The target is a type II toxin-antitoxin system HicB family antitoxin from uncultured Megasphaera sp.

Target sequence: MKYAMQYVYPALFAQKKEGGYAIEFPDFPWLHAKGKTWTTAFAAAEEALNRWLWHAEEEGKALPRPTNPAALTPAADAFISLIKADTWEYRKKHDTRTIDRMITLPKWLDTMGQERAINYSMLLQSTLMEMFHHNH

Starting nanobody, numbered sequentially: QVQLQESGGGLVQAGGSLRLSCAASGSISRIIYMGWYRQAPGKQRELVAAIFSSGSALYANSVKGRFTISRDNAANTVYLQMNSLKPEDTAVYYCNVQVEVDEYEAPEYWGQGTQVTVSS

Folding the sequences together gives this model.
Amino acid sequence: MKYAMQYVYPALFAQKKEGGYAIEFPDFPWLHAKGKTWTTAFAAAEEALNRWLWHAEEEGKALPRPTNPAALTPAADAFISLIKADTWEYRKKHDTRTIDRMITLPKWLDTMGQERAINYSMLLQSTLMEMFHHNH
Amino acid sequence: QVQLQESGGGLVQAGGSLRLSCAASGSISRIIYMGWYRQAPGKQRELVAAIFSSGSALYANSVKGRFTISRDNAANTVYLQMNSLKPEDTAVYYCNVQVEVDEYEAPEYWGQGTQVTVSS
């Protein structure tokens, strides 16, 4: 299954009586976040959304279509904000897993690469990241 | 398993009021979302109102100011107070409940639906 890896979903920011904000996602009611300020609440919402979407991508789960916030009105003590997730960037920061792969290349090309002290692993990673980032 | 008991639908004149109820029973250790959806003939099911475990609520713009969602946590029951009803509110109304299993998902359960008909 191919995923966009960039997503936007609405989140409800409810002001708490004791101060701060509780965050609910209409499309992901099990996701919860909170923060004392707009900045920390927004950051917590981003983290919760990215973490769940990364998990969903790894598990091959179907993603819900984002609720249209223009058709909704929150109760008086809350507002809707859009939260962006970027699971490509989230993986770059948080997914430290590696694997080993055997590669085969022409001897003459290997000779040229060794003369230039090419790190084949880093070259492969950079090339794959550029290739997939363009499509992202 | 979760069972939902819906009630409160019926026929009402425009401008009138109805109150829908949906009681959840069974394996309901933690209900995190309760909502009302409606489907008119020939249309897709749409969200009417939802209330989260935090007590926060959302409404469709078409019902803002006329409908109020509330929940009784002790009874695991959600209510929809519908005031100033219009003929365009005519639809089958469905209760939806989501019960948290873990941090990654909450299975949803649907009621059988209750008909609301608003005559002009």
């Amino acid at each position: 299954m191919k995923y966009a890896m960039q997503y936007v979903y609405p989140a409800l920011f409810a002001q708490k009586k004791e101060g701060g904000y509780a965050i609910e996602f209409p499309d992901f009611p099990w996701l919860h976040a909170k923060g004392k300020t707009w900045t920390t609440a927004f950051a917590a919402a981003e983290e919760a959304l990215n973490r769940w979407l990364w998990h969903a991508e790894e598990e091959g789960k179907a993603l819900p279509r984002p609720t249209n916030p223009a058709a909704l009105t929150p109760a008086a003590d809350a507002f809707i904000s859009l939260i962006k997730a970027d699971t490509w960037e989230y993986r770059k920061k948080h997914d430290t897993r590696t694997i080993d792969r055997m590669i085969t290349l022409p001897k003459w090309l290997d000779t040229m690469g060794q003369e230039r002290a090419i790190n084949y692993s880093m070259l492969l990673q950079s090339t794959l990241m550029e290739m997939f980032h363009h499509n992202h | 398993q979760v069972q939902l008991q819906e009630s409160g639908g019926g026929l009402v004149q425009a401008g009138g009021s109805l109150r829908l109820s949906c009681a959840a029973s069974g394996s309901i250790s933690r209900i995190i979302y309760m909502g009302w959806y409606r489907q008119a003939p020939g249309k897709q099911r749409e969200l009417v109102a939802a209330i989260f475990s935090s007590g926060s609520a959302l409404y469709a713009n078409s019902v803002k100011g006329r409908f109020t969602i509330s929940r009784d946590n002790a009874a695991n029951t959600v209510y929809l107070q519908m005031n100033s009803l219009k003929p365009e509110d005519t639809a089958v109304y469905y209760c939806n409940v989501q019960v948290e299993v873990d941090e990654y998902e909450a299975p949803e359960y649907w009621g059988q639906g209750t008909q609301v008909t608003v005559s002009s």

All structures and effects on binding described here are computed, not measured.

## Trial 1

Problem: In the starting template, binder F52 lies against target L12, E24, F25, P26 and P29. Binder S56 touches target L12, binder L58 meets target L12, P26, P74 and I80, and binder A57 pairs backbones with target A75. What do F52W, S56N, A57R and L58W do to this CDR2 patch?

Solution: The modelled interaction gets far weaker, with no reliable pose. Two tryptophans may overcrowd the patch.

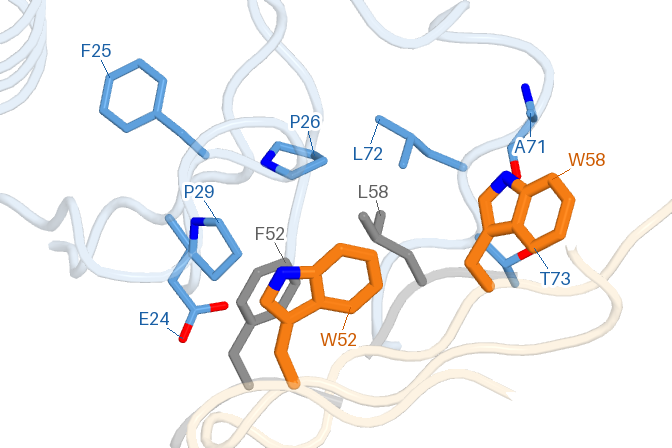
F52W and L58W (old side chains gray, new orange) near target E24, P26, P29 and L72 (blue). Throughout, dashed lines are the polar contacts of just the one model drawn; the discussion ignores those that don't recur across predictions.

## Trial 2

Problem: L58I moves a branch point beside target L12 and P26, while E100F replaces a CDR3 glutamate grazing target W30 and H32. How does the pair fare?

Solution: It ranks far worse. Without a dependable pose, contacts cannot explain why.

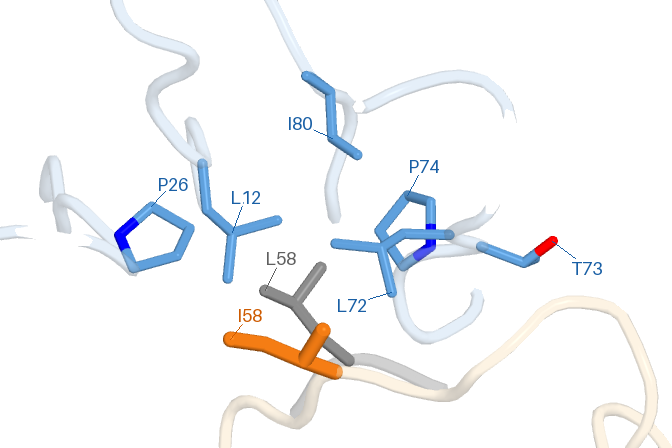
L58I overlaid on the template pose, near target L12, P26 and I80.

## Trial 3

Problem: Binder I32, in CDR1, rests on target P29 and W30. Binder S53 skims target E24 and H32, and binder A106 touches target W30. What follows from I32F, S53D and A106V, plus L58V beside target L12?

Solution: A much weaker binder is expected, and its placement is uncertain. Repulsion between the new aspartate and target E24 could contribute.

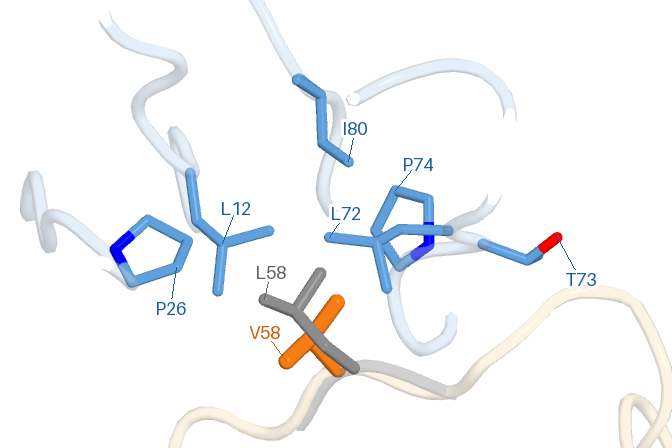
L58V near target L12, P26, P74 and I80.

## Trial 4

Problem: Binder Y33 leans on target P29, and binder Y59 pairs backbones with target T73. What if Y33D and Y59N accompany L58F near target P26 and E100K near target W30?

Solution: The variant is far inferior by the score and has no trustworthy pose. Losing two tyrosine rings may matter, but no mutation is isolated.

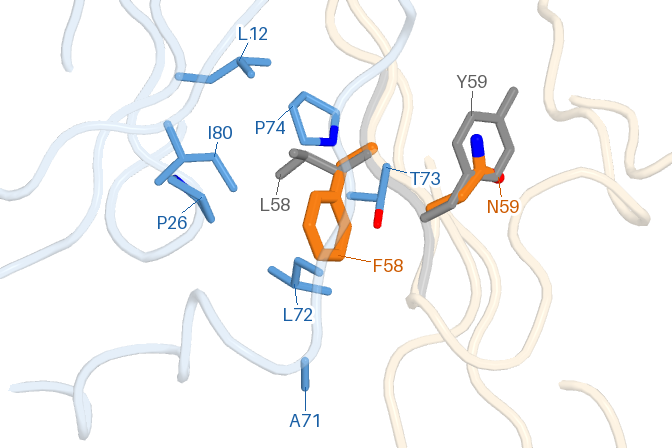
L58F and Y59N overlaid on the template pose, near target L12, P26 and T73.

## Trial 5

Problem: Binder Y104, in CDR3, sits against target W52 and H55 and makes backbone hydrogen bonds to target W30 and W52. How does Y104S do with A106L beside target W30, and F52I and L58F beside target L12?

Solution: The set is predicted to destabilize the complex greatly, leaving the pose unresolved. Removing aromatic rings from two separate patches is a plausible cause.

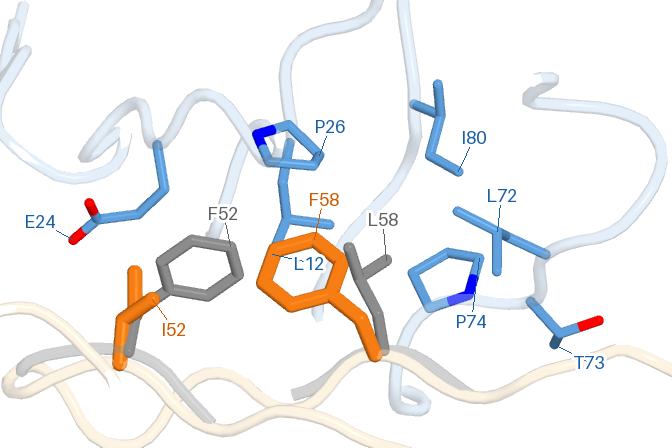
F52I and L58F overlaid on the template pose, near target L12, E24 and P26.

## Trial 6

Problem: Binder E103 forms a salt bridge with target R51. What happens with E103G, plus I32L at target P29 and F52R and S56F at target L12?

Solution: The design ranks much worse and cannot be placed reliably. Glycine cannot keep the salt bridge, and arginine probably suits the largely nonpolar patch poorly.

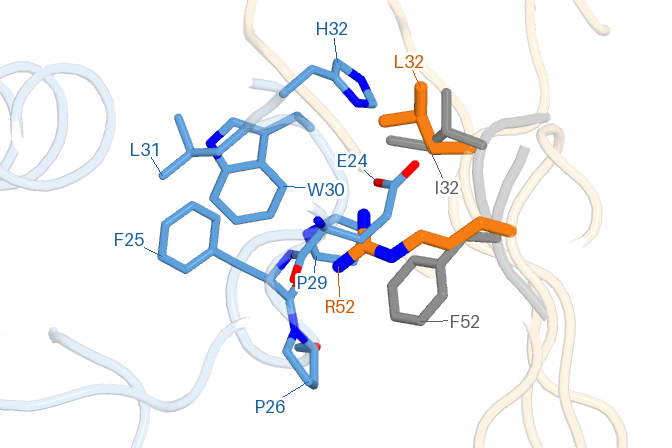
F52R and I32L overlaid on the template pose, near target E24, P29 and W30.

## Trial 7

Problem: I32Y adds a ring beside target P29 and W30, while Y104T removes one from against target W52 and H55. What is the net effect?

Solution: The modelled interaction becomes much weaker, with no clear pose. Threonine may cover too little of the target's helix.

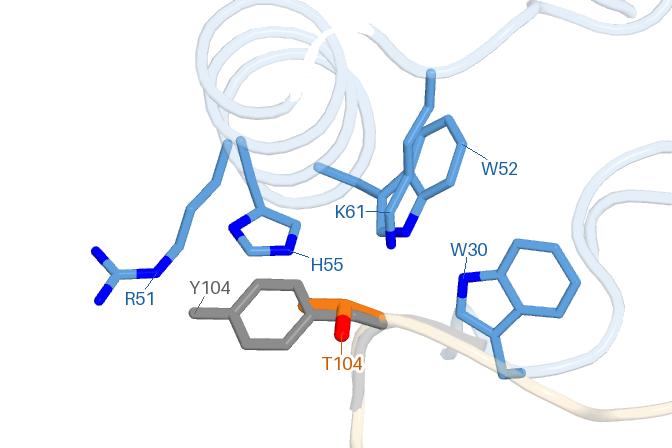
Y104T near target W30, R51, W52 and H55.

## Trial 8

Problem: Binder F52 and S56 both contact target L12. What comes of redistributing their bulk through F52V and S56W?

Solution: Expect a far weaker binder. No convincing pose emerges, but a ring at binder position 56 apparently cannot substitute for the one at 52.

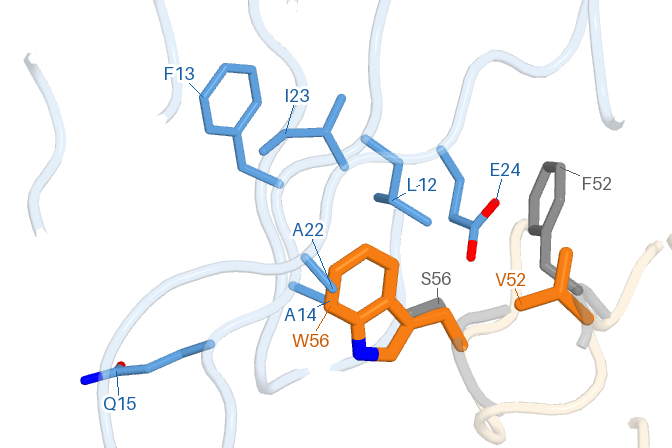
F52V and S56W overlaid on the template pose, near target L12, A14 and E24.

## Trial 9

Problem: Binder S53 brushes target E24 and H32, and binder S54 hydrogen-bonds to that glutamate. What if S53V and S54A remove both hydroxyls?

Solution: The variant ranks about the same, so the template stays. Both new side chains merely graze the target. The lost hydrogen bond seems to matter little, unless valine compensates.

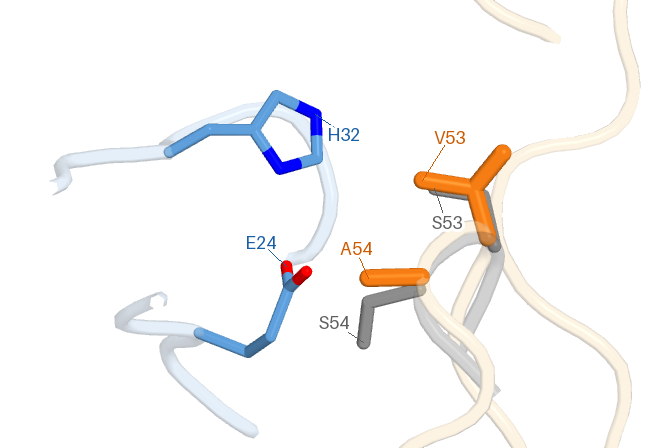
S53V and S54A near target E24 and H32.

## Trial 10

Problem: Binder Y104 rests on target W52 and H55, while binder E105 hardly reaches target W30 and K61. What do Y104W and E105G bring?

Solution: The modelled interaction gets far stronger, and this becomes the template. Binder W104 keeps tyrosine's contacts and adds packing against target R51, while binder G105 only skims target W30. Binder S54 gains a backbone hydrogen bond to target E24, and binder F52 leaves target F25. The larger ring probably covers the helix better, though glycine may also help the loop settle.

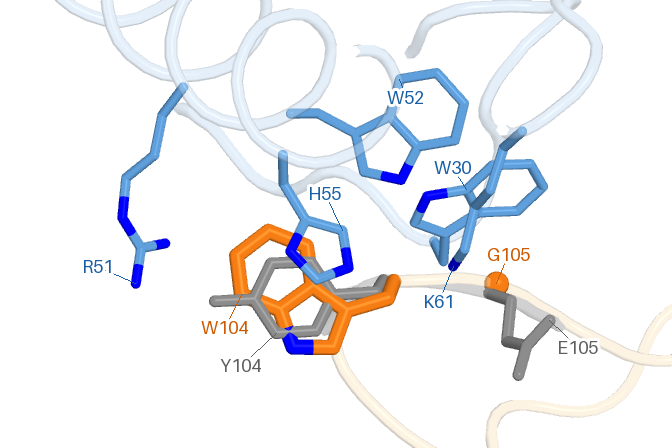
Y104W and E105G near target W30, R51, W52 and H55.

## Trial 11

Problem: Binder Y33 touches target P29, and binder W104 spans target R51, W52 and H55. How do the branched replacements Y33I and W104V compare?

Solution: They are inferior by the score. The pose shifts, and binder I33 still meets target P29, but binder V104 only grazes target W52 and loses its backbone hydrogen bonds. That lost grip is the likelier cause.

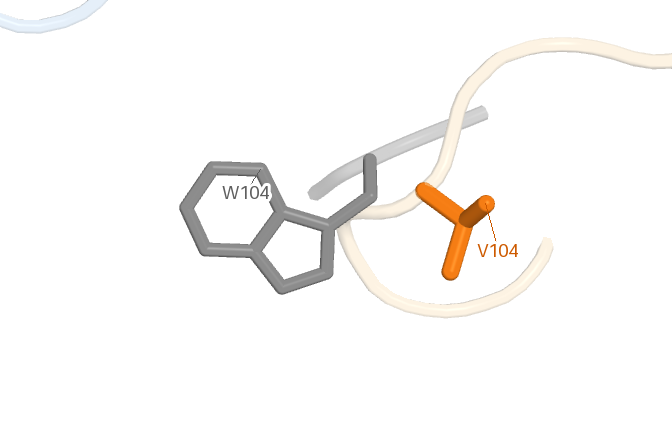
W104V, with the old binder overlaid on the new pose and no target residue close enough to draw.

## Trial 12

Problem: Binder F52 and L58 share target L12 and P26. What happens when F52V and L58F move the ring between these positions?

Solution: Severe destabilization of the complex is predicted, with no dependable pose. As in trial 8, valine may be too small to replace binder F52.

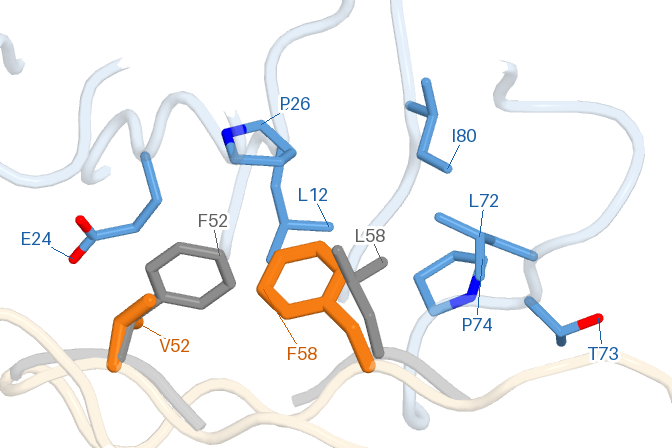
F52V and L58F overlaid on the template pose, near target L12, P26 and I80.

## Trial 13

Problem: Binder S54 touches and hydrogen-bonds to target E24, and binder A106 sits against target W30. Where do S54T and A106E rank?

Solution: Far worse than the template. Binder T54 retains only a side-chain hydrogen bond to target E24. Binder E106 still touches target W30, but binder W104 loses its backbone bond there, and binder I32 slips off target P29. A charge against the target's tryptophan may disturb CDR3.

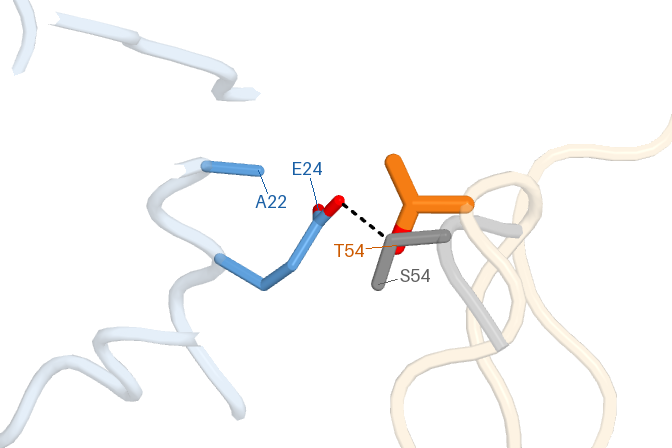
S54T near target A22 and E24.

## Trial 14

Problem: I32Q alters the contact with target P29 and W30, F52Y and L58M those with target L12 and P26, and W104F that with the target's helix. How does the combination do?

Solution: It is expected to bind far more weakly. With no reliable pose, the cause is unclear, although keeping binder positions 52 and 104 aromatic is evidently not enough.

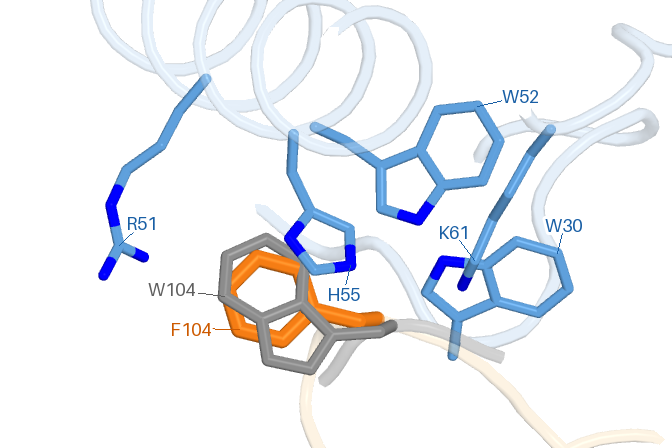
W104F near target R51, W52 and H55.

## Trial 15

Problem: Binder I32 contacts target P29 and W30, and binder L58 nestles among target L12, P26, P74 and I80. What results from I32V and L58F?

Solution: The pair is superior by the score and joins the template. In a shifted pose, binder V32 keeps only target P29, and binder F58 meets target T67 and A71. Binder S53 and S56 gain hydrogen bonds to target E24 and A75 respectively, while binder A57 loses its bond to the latter.

Reseating CDR2 may explain the gain. Earlier L58F variants also lost binder F52 or two tyrosines, which could account for their poor showing.

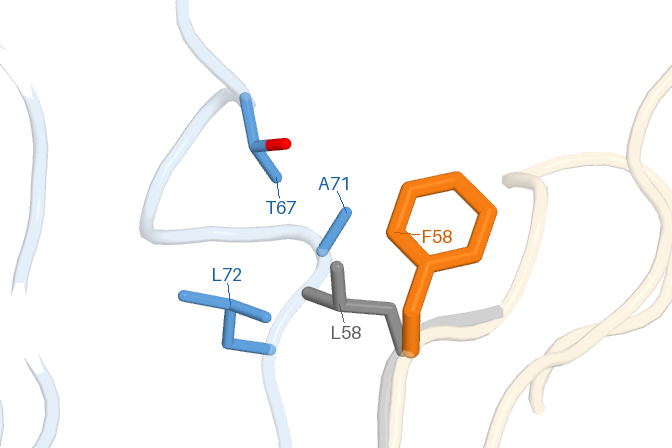
L58F near target T67, A71 and L72, with the old binder overlaid on the new pose.

## Trial 16

Problem: Binder S56 touches target L12 and P74 and bonds to the backbone of target A75. Binder E100 now hydrogen-bonds to target H32, while binder I28 and P107 make no lasting contact. What do I28T, S56T, E100K and P107N change?

Solution: They are predicted to stabilize the complex, and all enter the template. The pose moves again: binder T56 keeps target L12, binder K100 lies against target W30, and binder T28 and N107 stay uninvolved. Binder F52 trades target P26 for L12, F25 and P29, while the backbone bonds to target E24 disappear. Added packing, including lysine's long chain against an aromatic face, may outweigh the lost bonds.

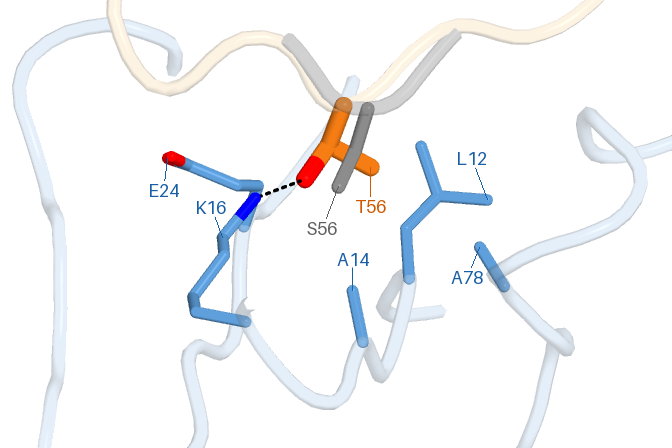
S56T near target L12, A14 and E24, with the old binder overlaid on the new pose.

## Trial 17

Problem: Binder A57 again pairs backbones with target A75, and binder W104 covers target R51, W52 and H55. What about A57S with W104T?

Solution: The modelled interaction gets weaker. Binder S57 pairs with target T73 instead, and binder T104 keeps only packing on target H55 and a backbone bond to target W52. Binder E103 also loses its salt bridge. Threonine again looks too small for this site.

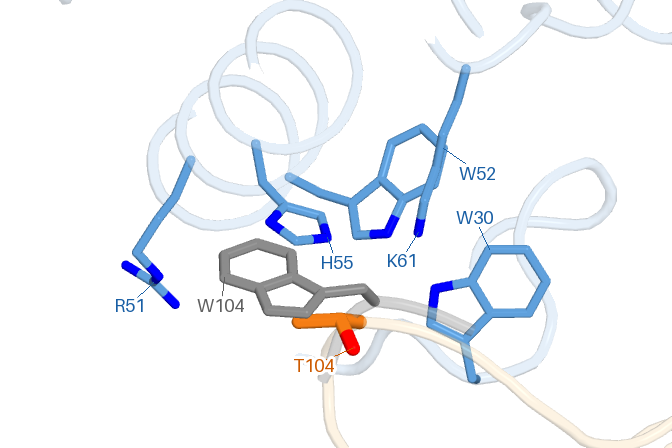
W104T near target R51, W52 and H55.

## What this target wants

The best design comes from trial 16 and ranks far better than the start, with a confidently predicted interface. It carries I28T, I32V, S56T, L58F, E100K, Y104W, E105G and P107N.

Final sequence: QVQLQESGGGLVQAGGSLRLSCAASGSTSRIVYMGWYRQAPGKQRELVAAIFSSGTAFYANSVKGRFTISRDNAANTVYLQMNSLKPEDTAVYYCNVQVKVDEWGANEYWGQGTQVTVSS

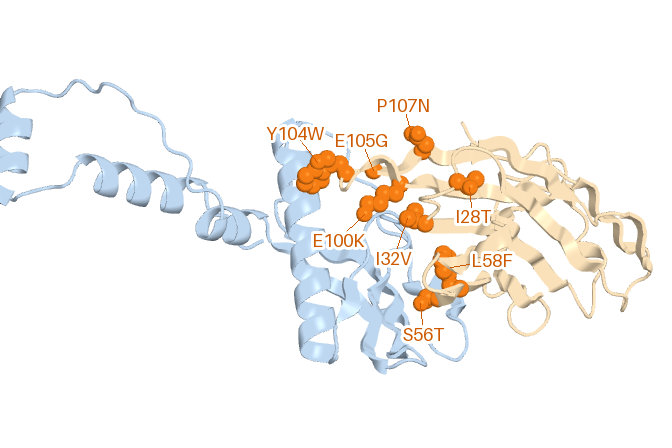
The final complex, with the target pale blue, the binder pale orange and mutated side chains as orange spheres.

The predictions favor aromatic side chains on two patches. In CDR2, binder F52 covers target L12, E24, F25 and P29, while binder F58 ends up against target L12, P26 and L72. In CDR3, binder W104, followed by glycine, spans target R51, W52 and H55, and acidic binder E103 pairs with that arginine.

Binder V32, Y33 and Q98 add packing around target P29, while binder K100 and the small A106 meet target W30. Hydrogen bonds from the backbones of binder A57 and Y59, and from framework N61, secure the target's A70 to A75 stretch.

The predictions argue against replacing binder F52, shrinking position 104 or putting an acid at 106. These mutations were always tried alongside others, so each warning remains an inference.